# A helical minibinder against archaeal tRNA-guanine(15) transglycosylase

A phenylalanine lay at the heart of this site on archaeal tRNA-guanine(15) transglycosylase, with isoleucines and a tryptophan nearby and charged residues on either flank. An 88-residue minibinder covered it with its second and third helices. All structures and outcomes here were computed, not measured.

Target sequence: MNNLHRRARIIADFQFGWGTGNILFPDSVVFTLSRTRRISQILDNGERISTLRSSDGLLTLSIEGAKRLHRFIKYPGLRVVMNEESSEFIKKGGTAFCKHVIDADSELRAYDELIVVDEKDRLLATGKAMLSCDEMKLFEHGVAVKVRYGIEE

Starting binder: MTVKEAIKEFKKETKKLAKAFLKKLKKLAKKTGSKAIKKKYKKVKKRYKRMKKRAKKQLKILEESDDLEEVKEILRMMLFLFKRKVAQ

In silico complex, binder last:
């Protein structure tokens, strides 16, 4: 049994939904390990896909990881949808403010890892929710998503 | 501690957390008459059912592992996410 691939896929399936583990982490991925033999970074063809955080055991997404999930997860799953005015700023790694949120996956909670898209479901960024779906759609001010990586960054 | 025992504790803790939070929301909704809190109660209850079903699939896989420390780490992460989704 390939323990590392299976382990990473279990985490992804629980964190992002059933089936995402195989999409993010095909057999071709390789792992870096911490000094305590825990998964650290997950790479495919030299490109970082994801990092496994030691503090909470959750995955963060690179842009390539976000692209894989974007293709697999049906709209509006895992998404925060931003208006056209904010899209150029966000592509370059800018913060996603509540003012510009059009919609979001109803299952999102504060501190969830997610993908940011425009009104036509084009990928803009990966990031961390700072508010729940209901809060980011309700508030006029404040940070909705702390962007991790913009697609044009 | 065994893998089986670790999984049993996870199931017990998630049930306890969900029941406690749902009870708190029900009491608060009754006390205040708030439609918003009543809506949150229904959302959390539905989310608990969904997360429980998702966890069941993962727990079946974990039962077959021979690495107790890895199982415990994954269960800790699962509990953390469970709290975020159904107990906040």
């Amino acid at each position: 049994m390939n323990n590392l691939h299976r382990r990473a896929r279990i985490i992804a399936d629980f964190q992002f939904g059933w089936g995402t583990g195989n999409i993010l982490f095909p057999d071709s991925v390789v792992f870096t390990l911490s000094r305590t033999r825990r998964i650290s970074q997950i790479l495919d063809n030299g490109e970082r896909i994801s990092t496994l955080r030691s503090s909470d055991g959750l995955l963060t997404l690179s842009i390539e990881g976000a692209k894989r999930l974007h293709r697999f997860i049906k709209y509006p799953g895992l998404r925060v949808v931003m208006n056209e005015e904010s899209s150029e700023f966000i592509k370059k790694g800018g913060t996603a403010f509540c003012k510009h949120v059009i919609d979001a996956d109803s299952e999102l909670r504060a501190y969830d890892e997610l993908i940011v898209v425009d009104e036509k479901d084009r990928l803009l960024a990966t990031g961390k929710a700072m508010l729940s779906c209901d809060e980011m759609k309700l508030f006029e001010h404040g940070v909705a998503v702390k962007v991790r990586y913009g697609i044009e960054e | 501690m065994t893998v089986k025992e670790a999984i049993k504790e996870f199931k017990k803790e998630t049930k306890k957390l969900a029941k406690a939070f749902l009870k708190k929301l029900k009491k608060l909704a009754k006390k205040t008459g708030s439609k918003a809190i009543k809506k949150k109660y229904k959302k959390v209850k539905k989310r608990y059912k969904r997360m429980k079903k998702r966890a069941k699939k993962q727990l079946k896989i974990l039962e077959e592992s021979d690495d107790l420390e890895e199982v415990k780490e994954i269960l800790r992460m699962m509990l953390f996410l469970f709290k975020r989704k159904v107990a906040q």

Binder residues M51, R54, Q58, M77, M78 and L81 surrounded that phenylalanine, target F14. On one flank, binder E70 and E73 paired with target arginines. On the other, binder lysines and arginines met target E107, D112 and D134. Each mutant carried swaps in the binder and was compared with the running best, initially the starting design.

## 1. R47→P and R84→K

R47→P with R84→K was predicted to impair binding severely. In helix 2, R47 had formed a salt bridge with target E107, while R84 in helix 3 had paired with target D112. The mutant could not be placed reliably, so its contacts were unknown. Proline may have disrupted the helix.

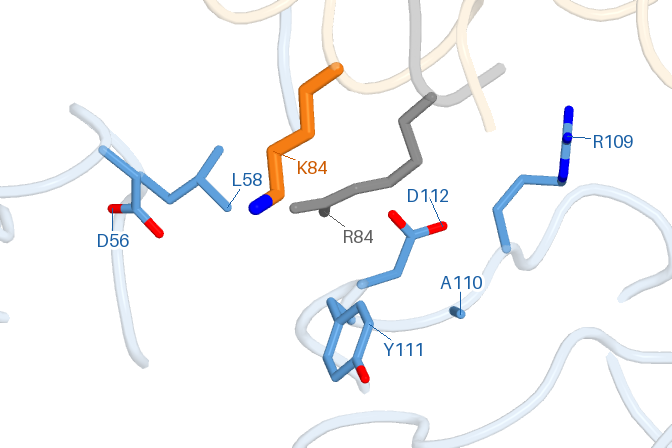
R84→K near target R109, Y111 and D112, with the old side chain gray, the new one orange and target residues blue. These views use one predicted model apiece and draw its polar contacts as dashes; only those that persist from model to model count as bonds in the text.

## 2. D67→E and I74→Y

Together, D67→E and I74→Y were predicted to diminish binding sharply. Loop residue D67 had only grazed target N3, and I74 in helix 3 had brushed target R7 and I10. No dependable complex emerged, perhaps because a rigid tyrosine ring needed more room than position 74 offered.

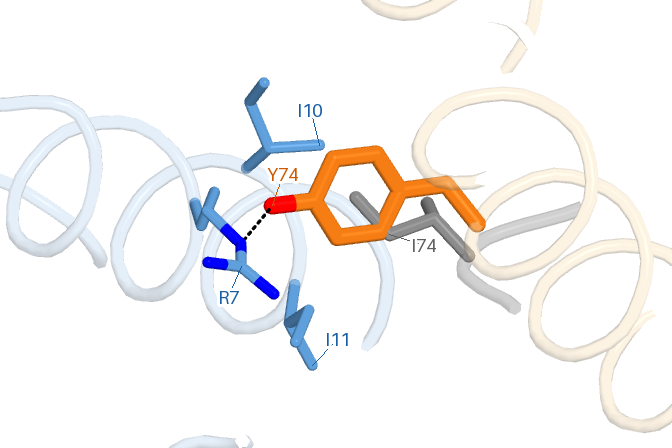
I74→Y beside target R7, I10 and I11.

## 3. R50→M and R54→V

The helix 2 swaps R50→M and R54→V were predicted to impair binding greatly. M50 gave up the salt bridge to target E107. V54 rested against target D13, F14 and W18, but its nonpolar side chain could not replace arginine's hydrogen bond to the F14 backbone. The added packing apparently did not repay the polar losses.

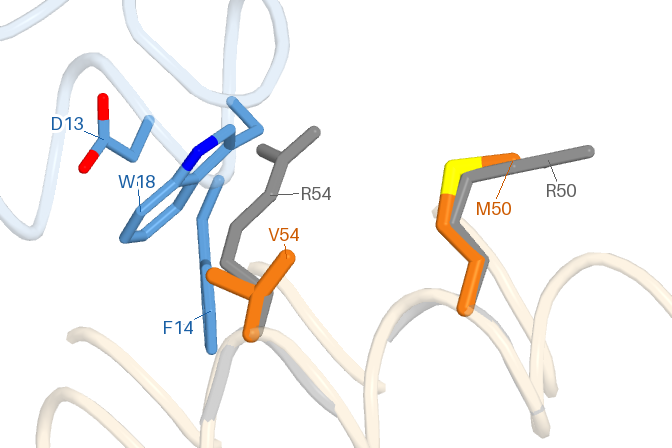
R54→V and R50→M with target D13, F14 and W18, the old binder overlaid on the new pose.

## 4. R54→N and M77→L

Combining R54→N with M77→L was predicted to diminish binding markedly. The shorter N54 left target F14, touching target W18 and hydrogen-bonding to the D13 backbone instead. In helix 3, L77 kept methionine's contacts with target I11 and G57 but lost F14 and L58. Other binder residues moved onto F14, seemingly without compensating.

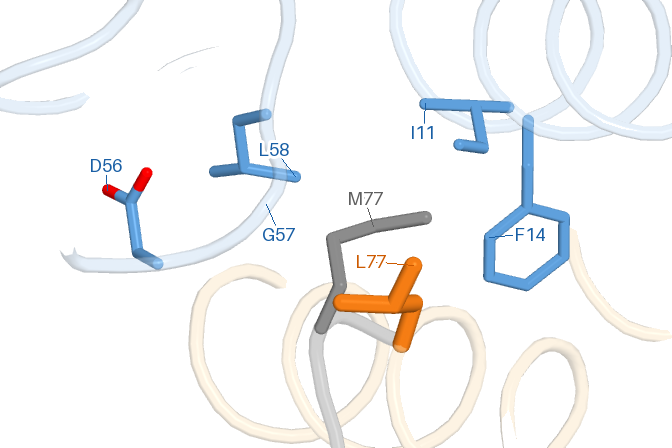
M77→L among target I11, F14, G57 and L58.

## 5. R54→Q and I74→V

R54→Q plus I74→V was predicted to impair binding heavily. Q54 still lay against target F14 but no longer hydrogen-bonded to its backbone. V74 settled against target R7, which isoleucine had scarcely reached. The missing hydrogen bond was a plausible cause, although neither swap was tested alone.

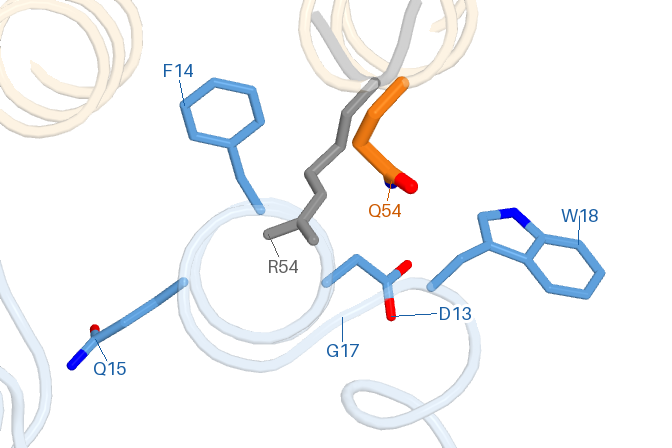
R54→Q near target F14, Q15 and W18.

## 6. D67→N and R84→L

The pair D67→N and R84→L was predicted to diminish binding steeply. N67 lost only a faint contact with target N3. R84 had lain along target R109 and Y111, bonded to the Y111 backbone and paired with D112, whereas leucine merely skimmed target R109 and A110. This polar pocket probably suited a hydrocarbon side chain poorly.

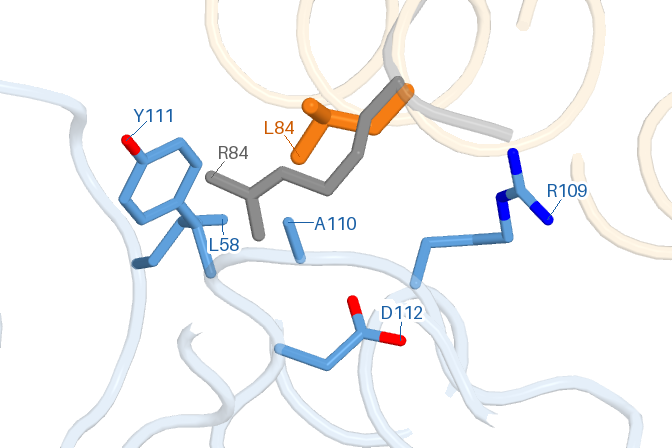
R84→L facing target R109, A110, Y111 and D112.

## 7. R50→E and E73→M

Introducing R50→E and E73→M was predicted to impair binding strongly. E50 put a negative charge where arginine had paired with target E107, and it found no lasting partner. In helix 3, M73 leaned on target R38, but a neutral side chain could not keep glutamate's salt bridges to target R7 and R38. Both flanks thus lost charge pairing.

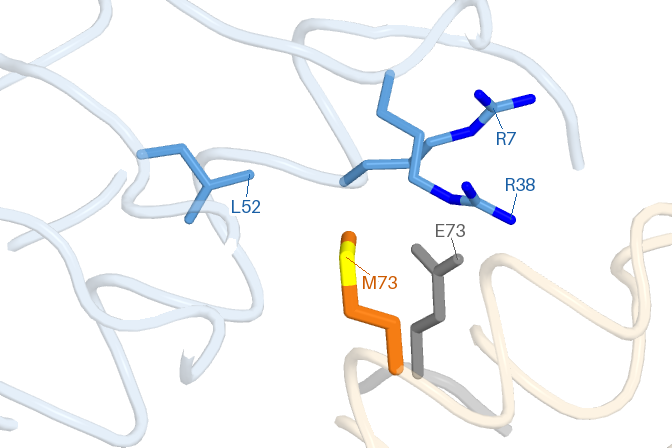
E73→M beside target R7, R38 and L52.

## 8. R54→T and R84→Y

R54→T and R84→Y were predicted to diminish binding. T54 touched target F14 and W18 without the backbone hydrogen bond. Y84 lay against target L58 and exchanged the salt bridge to target D112 for a hydrogen bond. That remaining polar link may have limited the damage.

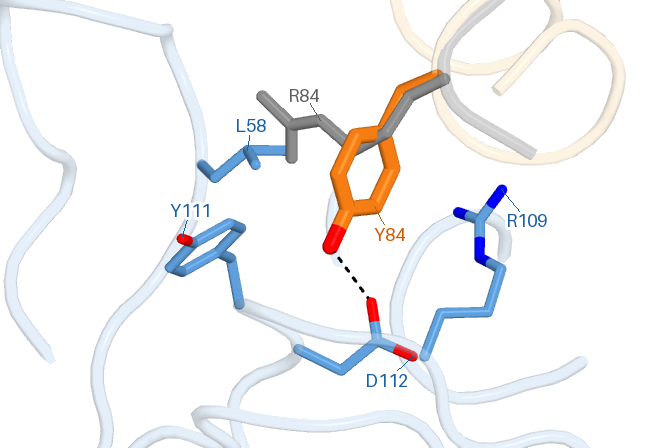
R84→Y with target L58, R109 and D112, the old binder superimposed on the new pose.

## 9. K43→L and R84→K

Pairing K43→L with R84→K was predicted to impair binding severely. L43, in helix 2, lost the salt bridge to target D134. K84 preserved the one to target D112 but let go of Y111, bonding to the target's A110 backbone instead. Either the lost charge at 43 or the loss of arginine's broad tip at 84 could have been responsible.

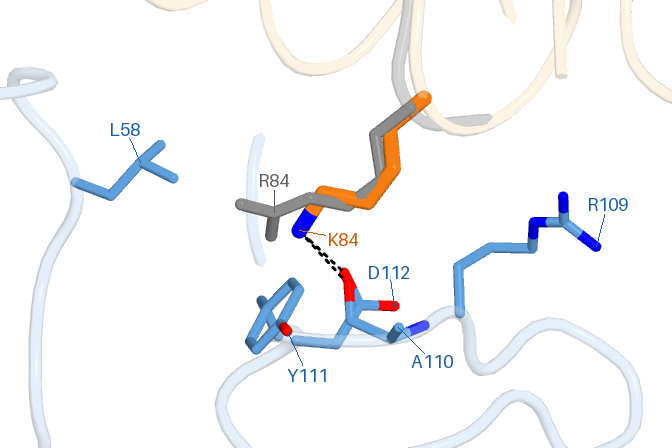
R84→K among target R109, A110, Y111 and D112.

## 10. M51→I and E70→K

M51→I alongside E70→K was predicted to diminish binding drastically. M51 in helix 2 had pressed on target F14, and E70 in helix 3 had formed a salt bridge with target R7. The mutant's placement was too uncertain to read contacts from, but a lysine facing that arginine would be expected to repel it.

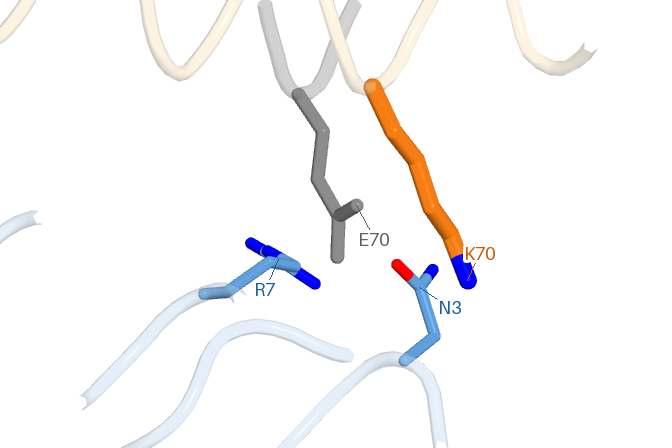
E70→K near target N3 and R7.

## 11. A55→F and E73→W

The aromatic swaps A55→F and E73→W were predicted to impair binding greatly. A55 in helix 2 had sat just within reach of target F14, and E73 had paired with target R7 and R38. No trustworthy binding arrangement was found. Crowding and the lost negative charge were both possible reasons.

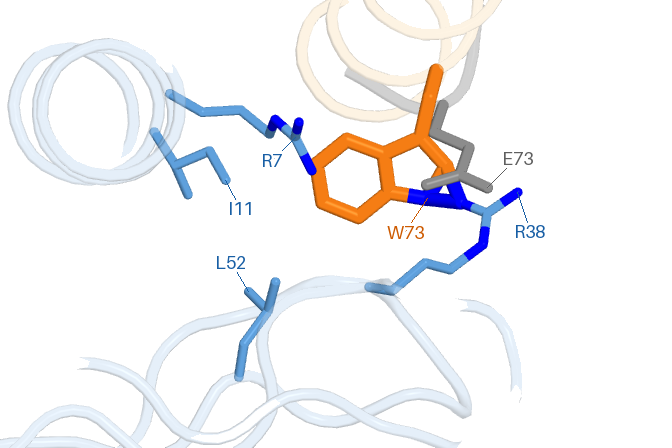
E73→W beside target R7, I11 and R38.

## 12. E73→Q and I74→W

At adjacent helix 3 positions, E73→Q and I74→W were predicted to diminish binding sharply. Glutamine removed the charge facing target R7 and R38, while tryptophan added considerable bulk where isoleucine had lightly met target R7 and I10. The modelled complex was unreliable, so new contacts could not explain the result.

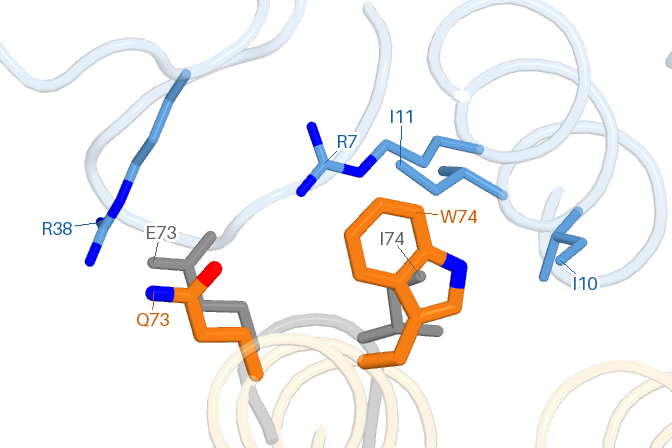
I74→W and E73→Q with target R7, I10, I11 and R38.

## 13. R50→Y and R54→L

R50→Y with R54→L was predicted to impair binding markedly. Y50 traded the salt bridge with target E107 for a hydrogen bond to the target's W18 backbone. L54 covered target D13, F14 and W18 without bonding to the backbone, and binder K43 parted from target D134. Once more, hydrophobic contact seemed a poor substitute for arginine at 54.

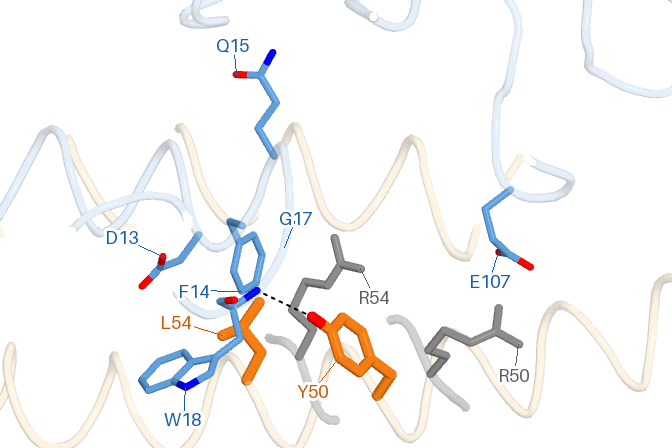
R54→L and R50→Y near target D13, F14, W18 and E107.

## 14. I61→V and M78→F

The swaps I61→V and M78→F were predicted to diminish binding heavily. V61 in helix 2 still met target R6 and I10, and F78 in helix 3 kept target F14 while adding I10. Binder Q58 slipped off F14, but the contacts offered little explanation for so large a drop.

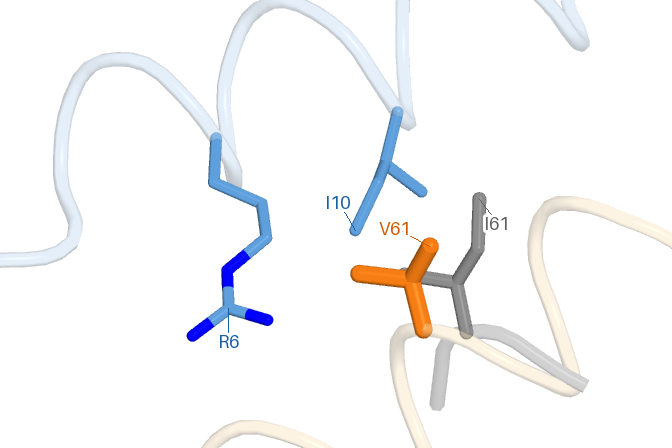
I61→V against target R6 and I10.

## 15. I61→D and M77→V

Together, I61→D and M77→V were predicted to impair binding, and the starting design remained the running best. D61 hardly reached target R6 and I10, where isoleucine had rested. V77 held on to target G57 and L58 but fell short of I11 and F14. Both smaller side chains probably left hydrophobic surface uncovered.

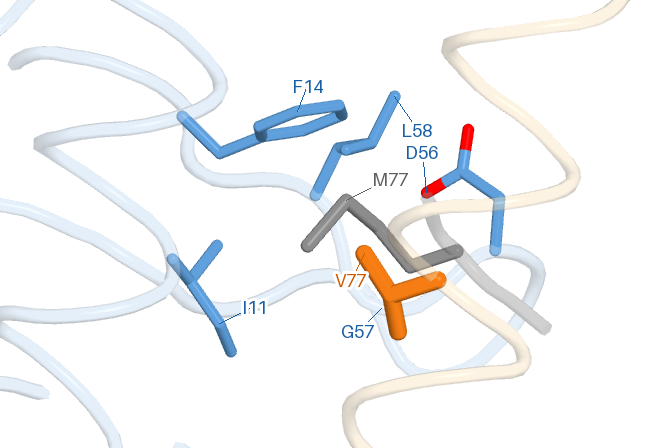
M77→V among target I11, F14, G57 and L58.

## 16. K57→L and Q58→I

In helix 2, K57→L and Q58→I were predicted to improve binding. L57 lay against target W18, as lysine had, but without a charge. I58 kept glutamine's contact with target F14 and added I10. Nonpolar side chains likely matched this oily patch better, though their separate shares were unknown. Both swaps were carried forward in the new running best.

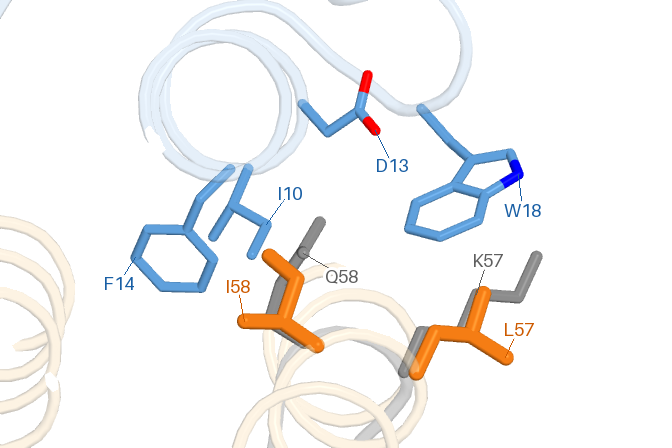
Q58→I and K57→L with target I10, F14 and W18.

## 17. R50→I and I74→L

Adding R50→I and I74→L was predicted to boost binding. I50 stayed against target E107 without the salt bridge, and binder K46 picked one up with that glutamate. L74 nestled against target R7, I10 and I11, where isoleucine had made only glancing contact. Leucine's more distant branch point may have fitted better, but neither swap was isolated. This mutant became the running best.

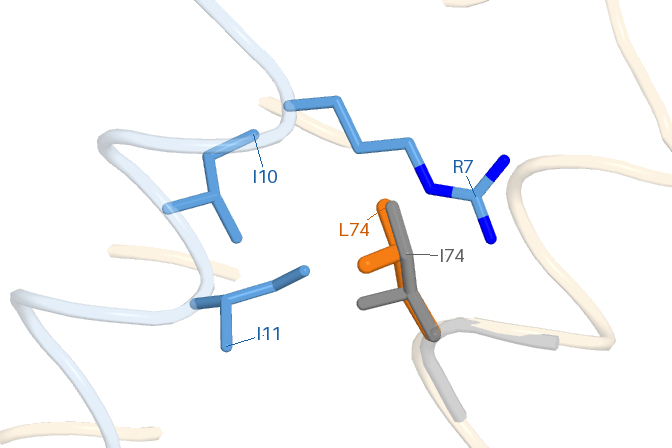
I74→L beside target R7, I10 and I11.

## 18. K19→E and E63→A

K19→E and E63→A were predicted to leave binding essentially unchanged. Neither position 19 in helix 1 nor position 63 in helix 2 engaged the target consistently, before or after, which probably explained the indifference. These swaps were not kept.

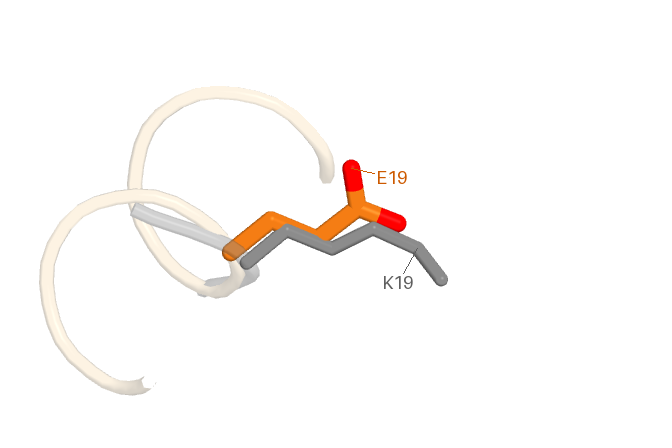
K19→E, with no target residue near enough to draw.

## The final design

Mutant 17 was the best overall. Its accumulated swaps, R50→I, K57→L, Q58→I and I74→L, were predicted to improve binding greatly over the start, and its interface was modelled with confidence.

Final binder: MTVKEAIKEFKKETKKLAKAFLKKLKKLAKKTGSKAIKKKYKKVKKRYKIMKKRAKLILKILEESDDLEEVKELLRMMLFLFKRKVAQ

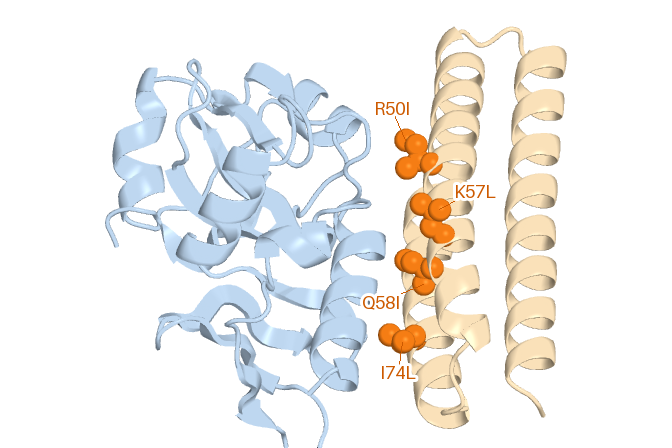
The final complex, with the target pale blue, the binder pale orange and side chains that differ from the start as orange spheres.

## What the target wanted from a binder

The predictions favored a hydrophobic cover over target I10, I11, F14, W18 and L58. Binder L57, I58 and L74 supplied it alongside the retained M51, M77, M78, F80 and L81. Around this core they favored R54 bonding to the target backbone at F14, binder glutamates at 70 and 73 facing target arginines, and positive side chains at 43, 46, 47, 84 and 85 facing target D134, E107 and D112. Binder position 50 could do without its charge, at least when K46 stepped in and L74 was present.

The predictions disfavored every mutant that replaced binder R54, R84, E70 or E73, shortened I61 or M77, put an aromatic ring at 55, 74 or 78, or placed proline in helix 2. Because swaps came in pairs, the warnings were firmest for R54, R84 and E73, where several different replacements all fared poorly.